Biochemist: How does a small helical binder cover a surface that mixes exposed methionines, bare backbone, acidic side chains and arginines? That is the problem at this site on a bacterial DUF2442 domain-containing protein.

The target: MEIDVGDIRPVSVAFTADELVVTLADGRKIATPLGWYPRLRDASVAARAHFELMPMGIHWPELDEDLGIAGMLRGRPAA

The starting binder, 70 residues long: PSRIIHLLIHNLRFAAQEFRGSDDDRALLALIRRIASEGDARRAIELVRRLAAGSPELARYFRPFLESLQ

This is the structural model for those sequences.
């Protein structure tokens, strides 16, 4: 598996009506459909807003949801 | 759990979701996750460093996590 050479650490998370948008340390943004992540799609605004940015991904403690940036870059929906 | 163990648990969970390495590397990752879940941060980190040293690809993959420990 080829690893992305950019700085893929997440630095911000935003939600639109139908997308999750993650900004990476190297300036790229990943916009992906919320329908790919049912726990996030169905969560309250407060639960969505309560996230922890981590070196390799994003953790939502209230949802016990972990989203790895490498997987987002490859276009993998949540299981 | 301590901050280090918290980081280990979740960053290794990201790795387990994406891991495409050899069977030996996957087995080592599973062992590391077990050790981290038992609270042995020093041993888990030592083994992450060994796993990362296994190839340039793994070294690049784990670099953000390992640097976060500095």
């Amino acid at each position: 598996m080829e690893i992305d050479v950019g700085d893929i650490r997440p630095v911000s998370v935003a939600f639109t009506a139908d997308e999750l948008v993650v900004t990476l340390a190297d300036g790229r943004k990943i916009a992906t459909p919320l329908g790919w992540y049912p726990r996030l799609r169905d969560a309250s605004v407060a639960a969505r807003a309560h996230f922890e940015l981590m070196p390799m991904g994003i953790h939502w403690p209230e949802l016990d949801e972990d989203l790895g940036i490498a997987g987002m870059l490859r276009g993998r929906p949540a299981a | 759990p301590s901050r280090i163990i918290h980081l280990l648990i979740h960053n290794l969970r990201f790795a387990a979701q994406e891991f495409r390495g050899s069977d030996d590397d996957r087995a080592l990752l599973a062992l590391i996750r077990r050790i981290a879940s038992e609270g042995d941060a020093r041993r888990a980190i030592e083994l992450v460093r060994r796993l990362a040293a296994g190839s340039p690809e793994l070294a690049r993959y784990f670099r953000p996590f390992l640097e976060s420990l500095q």

Structural biologist: It lays its first helix across the target's strands and its fourth beside the loop carrying the target's Pro55 and Met56. All the structures and outcomes we discuss are computed, and none is measured.

Biochemist: The first round is D25E. In the binder's second helix, Asp25 has no lasting contact with the target.

Structural biologist: Predicted binding is stronger, so the swap stays. Glu25 makes no lasting contact either, and small shifts elsewhere don't explain the gain. Glutamate generally suits helices better than aspartate, which might help.

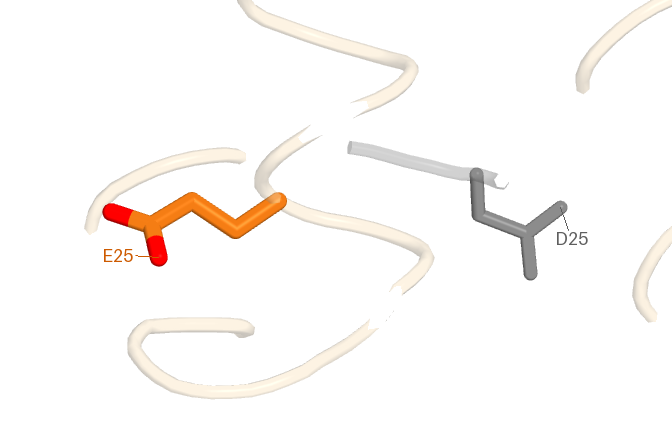
D25E with the old binder superposed on the new pose, the old side chain gray and the new orange; target residues, blue in close-ups, are too distant to appear. In every panel, a dashed line is a polar contact in that particular model; only those that persist from model to model count as bonds in the text.

Biochemist: What about H6Y/R13K/L47I? In the first helix, His6 hydrogen-bonds to the target's Glu52, and Arg13 forms salt bridges with its Asp64 and Asp66. Leu47, in the third, has no steady partner.

Structural biologist: The set comes out behind in the prediction and is dropped. Tyr6 keeps the hydrogen bond and meets the target's Met54, Ile47 stays clear, and Lys13 only grazes Asp66. The missing salt bridges are a plausible cause, though no swap is isolated.

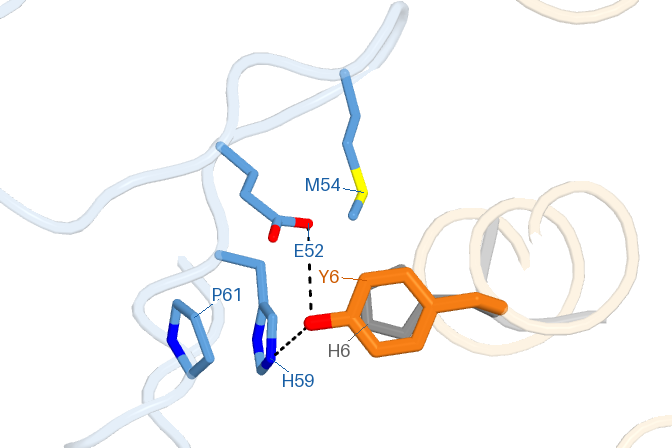
H6Y with the target's Glu52, Met54, His59 and Pro61.

Biochemist: And F14M? In the first helix, Phe14 lies against the target's Met54, Met56, Gly57, Ile58 and Asp66 through Gly68.

Structural biologist: Predicted affinity falls, and phenylalanine stays. Met14 loses the target's Met54, Met56 and Leu67. In this setting, the flexible chain seems to cover less of the patch than the ring does.

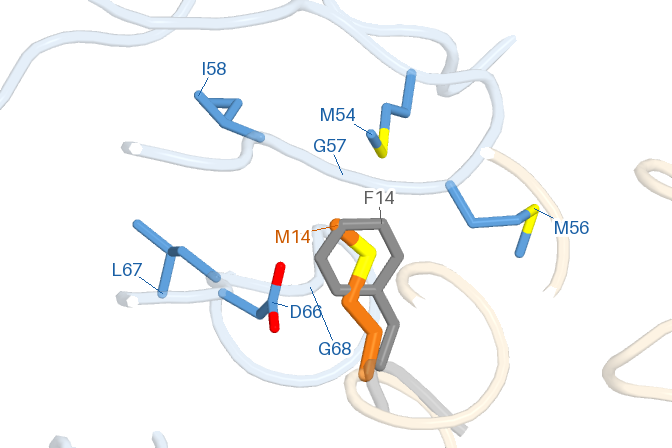
F14M with the target's Met54, Met56, Gly57, Ile58, Asp66, Leu67 and Gly68.

Biochemist: Take P64N, in the fourth helix, where the binder's Pro64 just brushes the target's Met56.

Structural biologist: The prediction is essentially unchanged, and the swap isn't adopted. Asn64 merely skims the target's Gly6, so neither side chain seems to contribute much here.

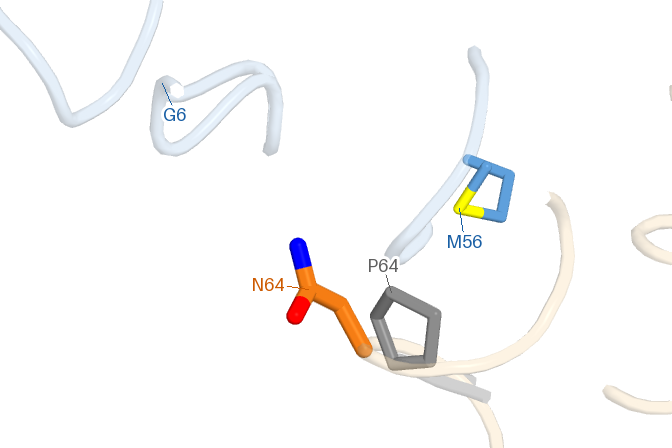
P64N with the target's Gly6 and Met56.

Biochemist: How does F14Y/Y61F/F65R fare? Phe14 covers that same patch. In the fourth helix, Tyr61 touches the target's Met56, and Phe65 its Pro55 and Met56.

Structural biologist: It brings a large predicted loss and is discarded. No reliable binding arrangement emerges. Burying a hydroxyl at 14 or putting charge against the nonpolar loop could be costly, but I can't divide the blame among the swaps.

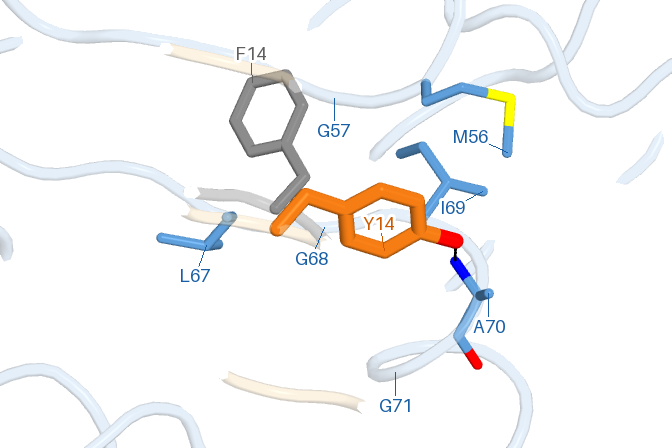
F14Y with the target's Met56, Gly57 and Leu67 through Gly71.

Biochemist: Consider E18D. At the first helix's end, Glu18 touches the target's Met1 and Ala70, hydrogen-bonds to its Gly71 backbone and pairs with its Arg74.

Structural biologist: Predicted binding is much weaker, so glutamate remains. The binder's placement becomes uncertain. With these neighbors, an acid one carbon shorter may struggle to reach the same partners.

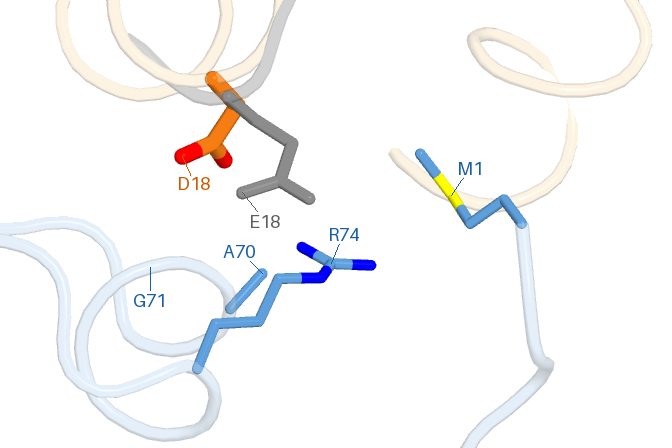
E18D superposed on the earlier pose, with the target's Met1, Ala70, Gly71 and Arg74.

Biochemist: What does F65A do? Phe65 rests on the target's Pro55 and Met56.

Structural biologist: Predicted affinity falls sharply, and we keep the ring. There is no trustworthy complex to inspect, but a methyl group probably leaves too little nonpolar surface against that loop.

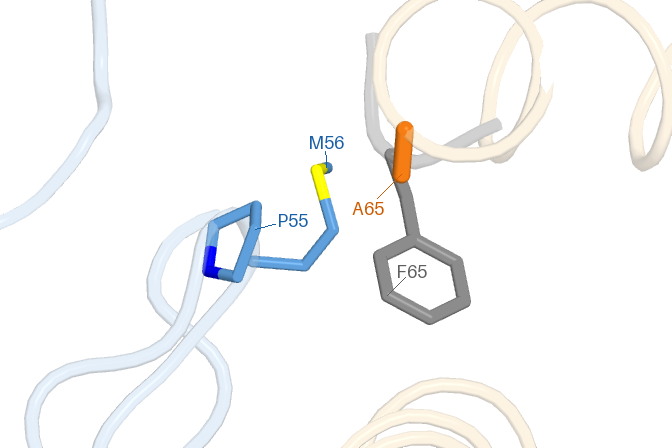
F65A superposed on the earlier pose, with the target's Pro55 and Met56.

Biochemist: Then F14L, replacing the ring that spans the target's Met54 and Gly68 with another hydrophobic group?

Structural biologist: The predicted effect is strongly negative, and the swap is rejected. Leu14 loses the target's Met56, Gly57 and Ile58, while the binder's Gln17 loses its hydrogen bonds to the target's backbone. A short, branched chain apparently fits this patch poorly.

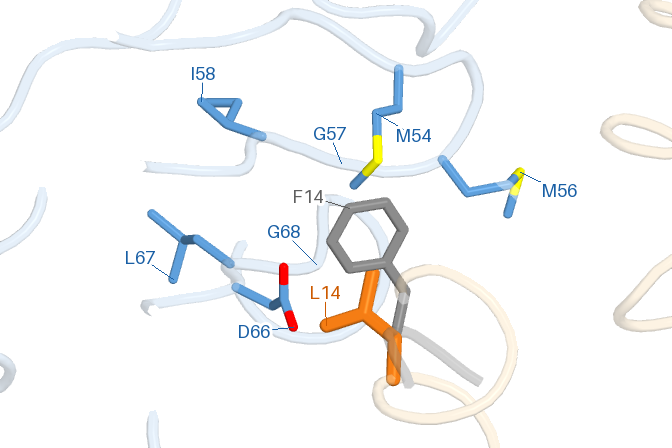
F14L with the target's Met54, Met56, Gly57, Ile58, Asp66, Leu67 and Gly68.

Biochemist: Now F14M/E18D/R20E. Phe14 sits on its patch, and Glu18 holds the target's Gly71 and Arg74. Arg20, in the loop after the first helix, grazes the target's tail, Pro77 through Ala79.

Structural biologist: This comes out far ahead in the prediction and becomes the best design so far. Met14 covers the ring's whole patch plus the target's His59. Asp18 nestles against the target's Gly68, Ala70 and Gly71, keeping the hydrogen bond to Gly71, while Glu20 takes over the salt bridge to Arg74.

F14M and E18D are each predicted losses alone, so context matters. Perhaps the acid at 20, replacing a positive charge near the target's arginines, frees Asp18 and lets the helix settle. R20E never appears alone, so the credit belongs to the combination.

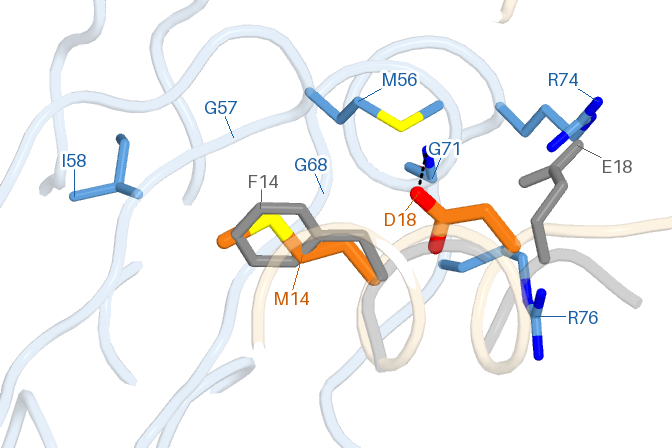
F14M and E18D with the target's Met56, Gly57, Ile58, Gly68, Gly71, Arg74 and Arg76.

Biochemist: From there, D18H? Asp18 is tucked against the target's Gly68, Ala70 and Gly71.

Structural biologist: That is a large predicted loss, and aspartate stays. No dependable pose is found. Histidine gives up the negative charge near the target's arginines and may not reproduce the hydrogen bond to Gly71.

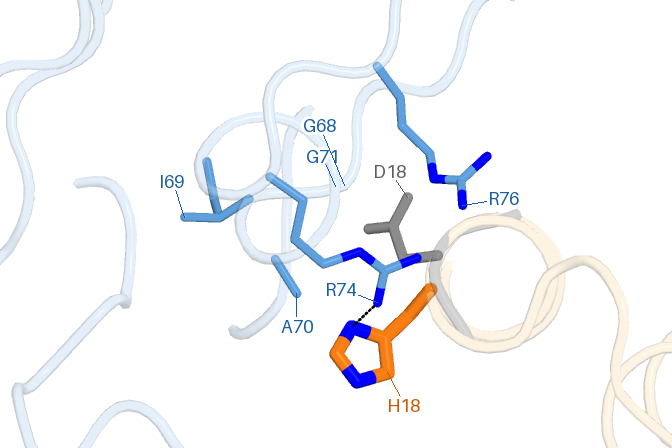
D18H with the target's Gly68 through Gly71, Arg74 and Arg76.

Biochemist: And F65L? In the best design so far, Phe65 touches only the target's Met56.

Structural biologist: Predicted affinity rises, and leucine is carried forward. Leu65 keeps that contact, while the binder's Asn11 and Pro64 now reach the target's Pro55, and its Arg60 meets the target's Val5. Leucine may supply the bulk alanine lacks while allowing a closer fit than the ring.

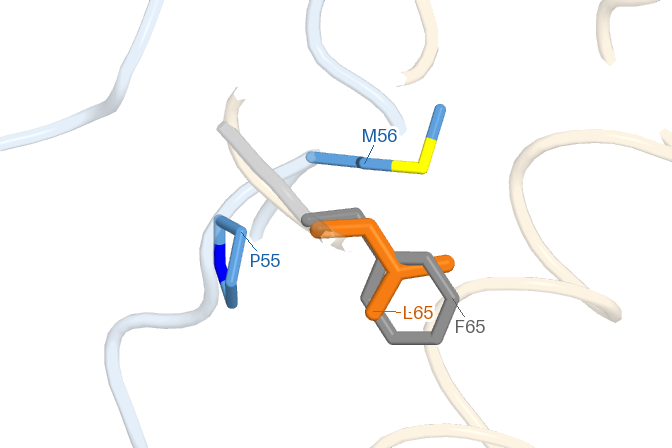
F65L with the target's Pro55 and Met56.

Biochemist: What happens with N11Y? In the first helix, Asn11 lies along the target's Met54, Pro55 and Met56, hydrogen-bonding to the Met56 backbone.

Structural biologist: It comes out far behind in the prediction and is set aside. The docking is too uncertain to read. A compact amide suits a close approach to backbone, where tyrosine probably crowds the loop and forfeits the hydrogen bond.

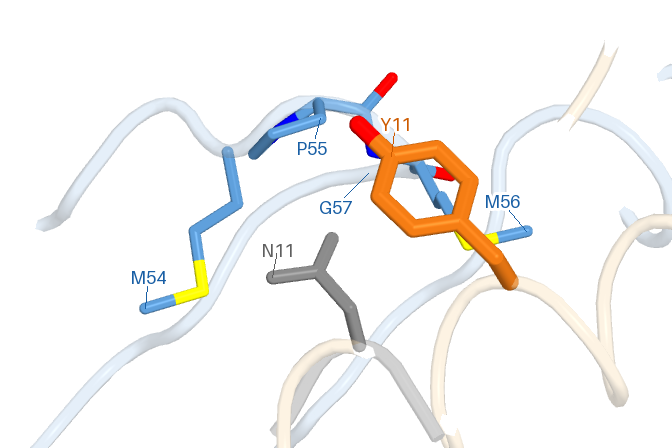
N11Y superposed on the earlier pose, with the target's Met54 through Gly57.

Biochemist: How about D18Y, where Asp18 hydrogen-bonds to the target's Gly71 and Arg74?

Structural biologist: Predicted binding is weaker, so Asp18 remains. Tyr18 touches the target's Ile3, Ala70, Gly71 and Arg74 and hydrogen-bonds to Arg74, but the bond to Gly71 disappears. The new packing may partly offset losing that bond and the charge, which could explain a milder loss than with histidine.

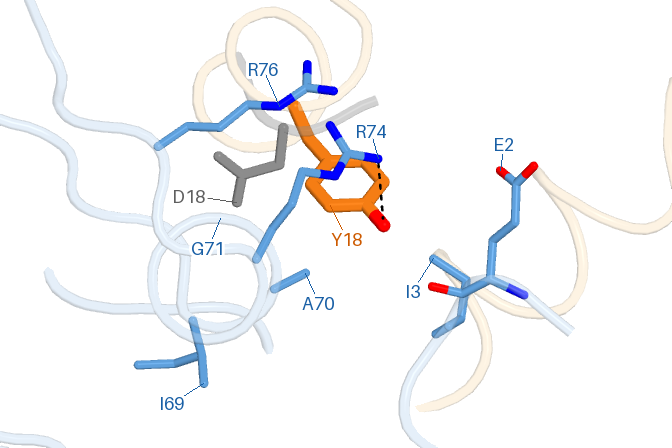
D18Y with the target's Glu2, Ile3, Ile69, Ala70, Gly71, Arg74 and Arg76.

Biochemist: What of R60M? In the fourth helix, Arg60 leans on the target's Val5.

Structural biologist: The predicted effect is neutral, and arginine is retained. Met60 touches the target's Ile3 instead. One peripheral nonpolar contact seems about as useful as the other.

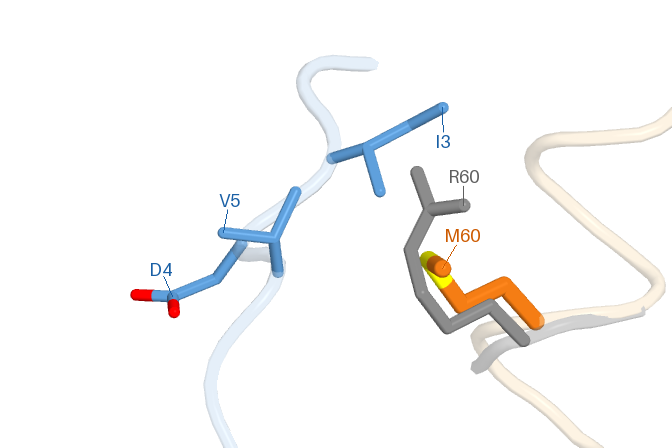
R60M with the target's Ile3, Asp4 and Val5.

Biochemist: And R13E? Arg13 bridges the target's Asp64 and Asp66, but also sits near its like-charged Arg39.

Structural biologist: Predicted affinity drops steeply, and the swap is discarded. The complex is no longer well defined. Glutamate would face both aspartates, and that repulsion probably outweighs any attraction to Arg39.

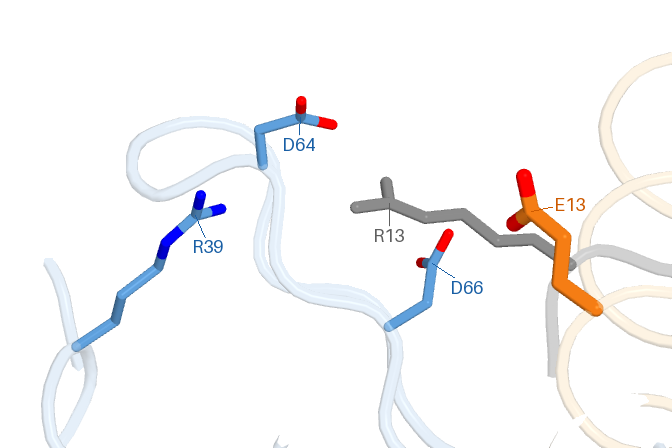
R13E superposed on the earlier pose, with the target's Arg39, Asp64 and Asp66.

Biochemist: Take F19P. Just past the first helix, Phe19 touches the target's Met1.

Structural biologist: The predicted effect is strongly negative, so phenylalanine stays. Pro19 has no steady partner, and the binder's Met14 loses the target's Leu67. Those changes seem small for such a loss; proline may also strain the backbone between Asp18 and Glu20.

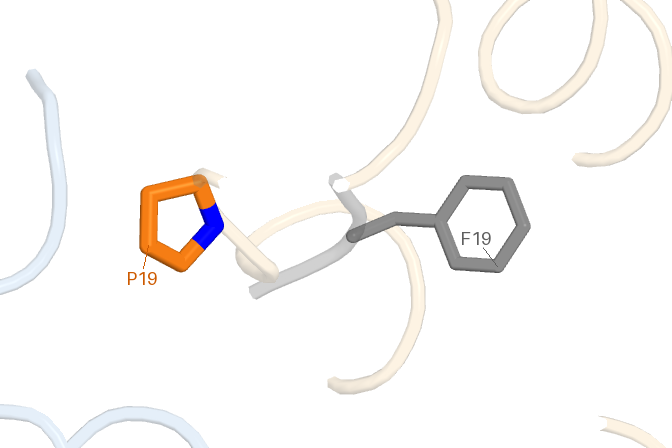
F19P with the old binder superposed on the new pose and no target residue near enough to draw.

Biochemist: What about S68W? In the fourth helix, Ser68 hardly reaches the target's Pro55.

Structural biologist: It is a predicted loss and isn't kept. Trp68 does settle on Pro55, but the binder's His6 and His10 leave the target's Met54, and His10 loses its hydrogen bond to the target's His59. The bulky ring may gain its contact by shifting the first helix.

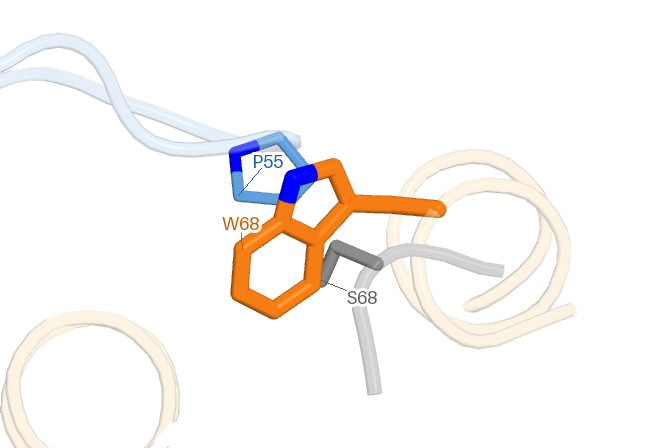
S68W with the target's Pro55.

Biochemist: And E57D? Glu57, also in the fourth helix, touches the target's Ile3.

Structural biologist: Predicted binding is about the same, and glutamate remains. Asp57 still touches Ile3, suggesting that either length serves at this edge.

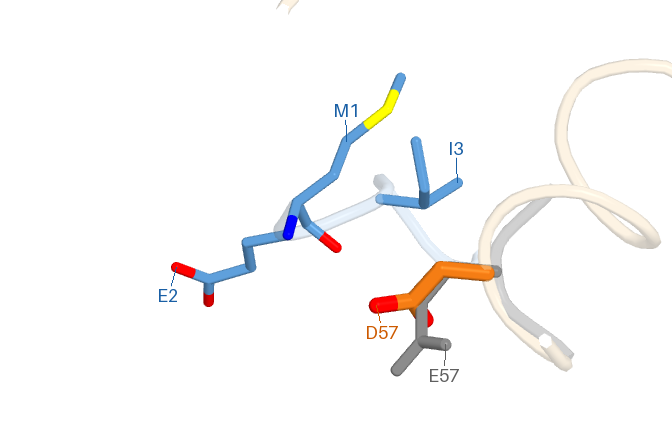
E57D with the target's Met1, Glu2 and Ile3.

Biochemist: Which design is best overall?

Structural biologist: The one carrying F14M/E18D/R20E/D25E/F65L. Its predicted binding is much stronger than the starting design's, and its interface is modelled with confidence.

Its sequence: PSRIIHLLIHNLRMAAQDFEGSDDERALLALIRRIASEGDARRAIELVRRLAAGSPELARYFRPLLESLQ

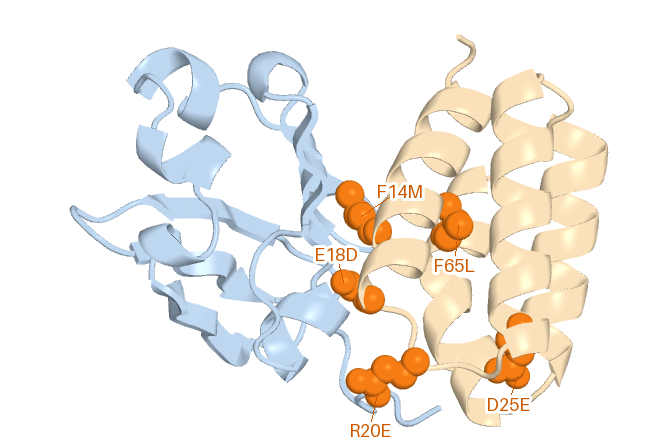
The final complex, with the target pale blue, the binder pale orange and the side chains that differ from the start as orange spheres.

Biochemist: So what does this target want from a binder?

Structural biologist: The predictions favor a first helix that matches the site's changing chemistry. His6 and His10 supply hydrogen bonds to the target's Glu52, His59 and Asp66. Position 11 suits a compact amide against the target's Met56 backbone, and 13 an arginine facing its Asp64 and Asp66. Position 14 needs broad nonpolar coverage, with methionine favored when Asp18 and Glu20 accompany it. Those acids engage the target's Gly71 backbone and its Arg74 and Arg76, with Phe19 between them.

On the fourth helix, the predictions favor a medium-sized hydrophobic residue at 65, beside Tyr61 and Phe62 on the target's Met56, while 57, 60 and 64 tolerate the swaps tried. They argue against tyrosine at 11, acid at 13, leucine at 14, histidine or tyrosine at 18, proline at 19, alanine at 65 and tryptophan at 68. They also favor choosing 14, 18 and 20 together, since a swap that loses alone can belong to a better combination.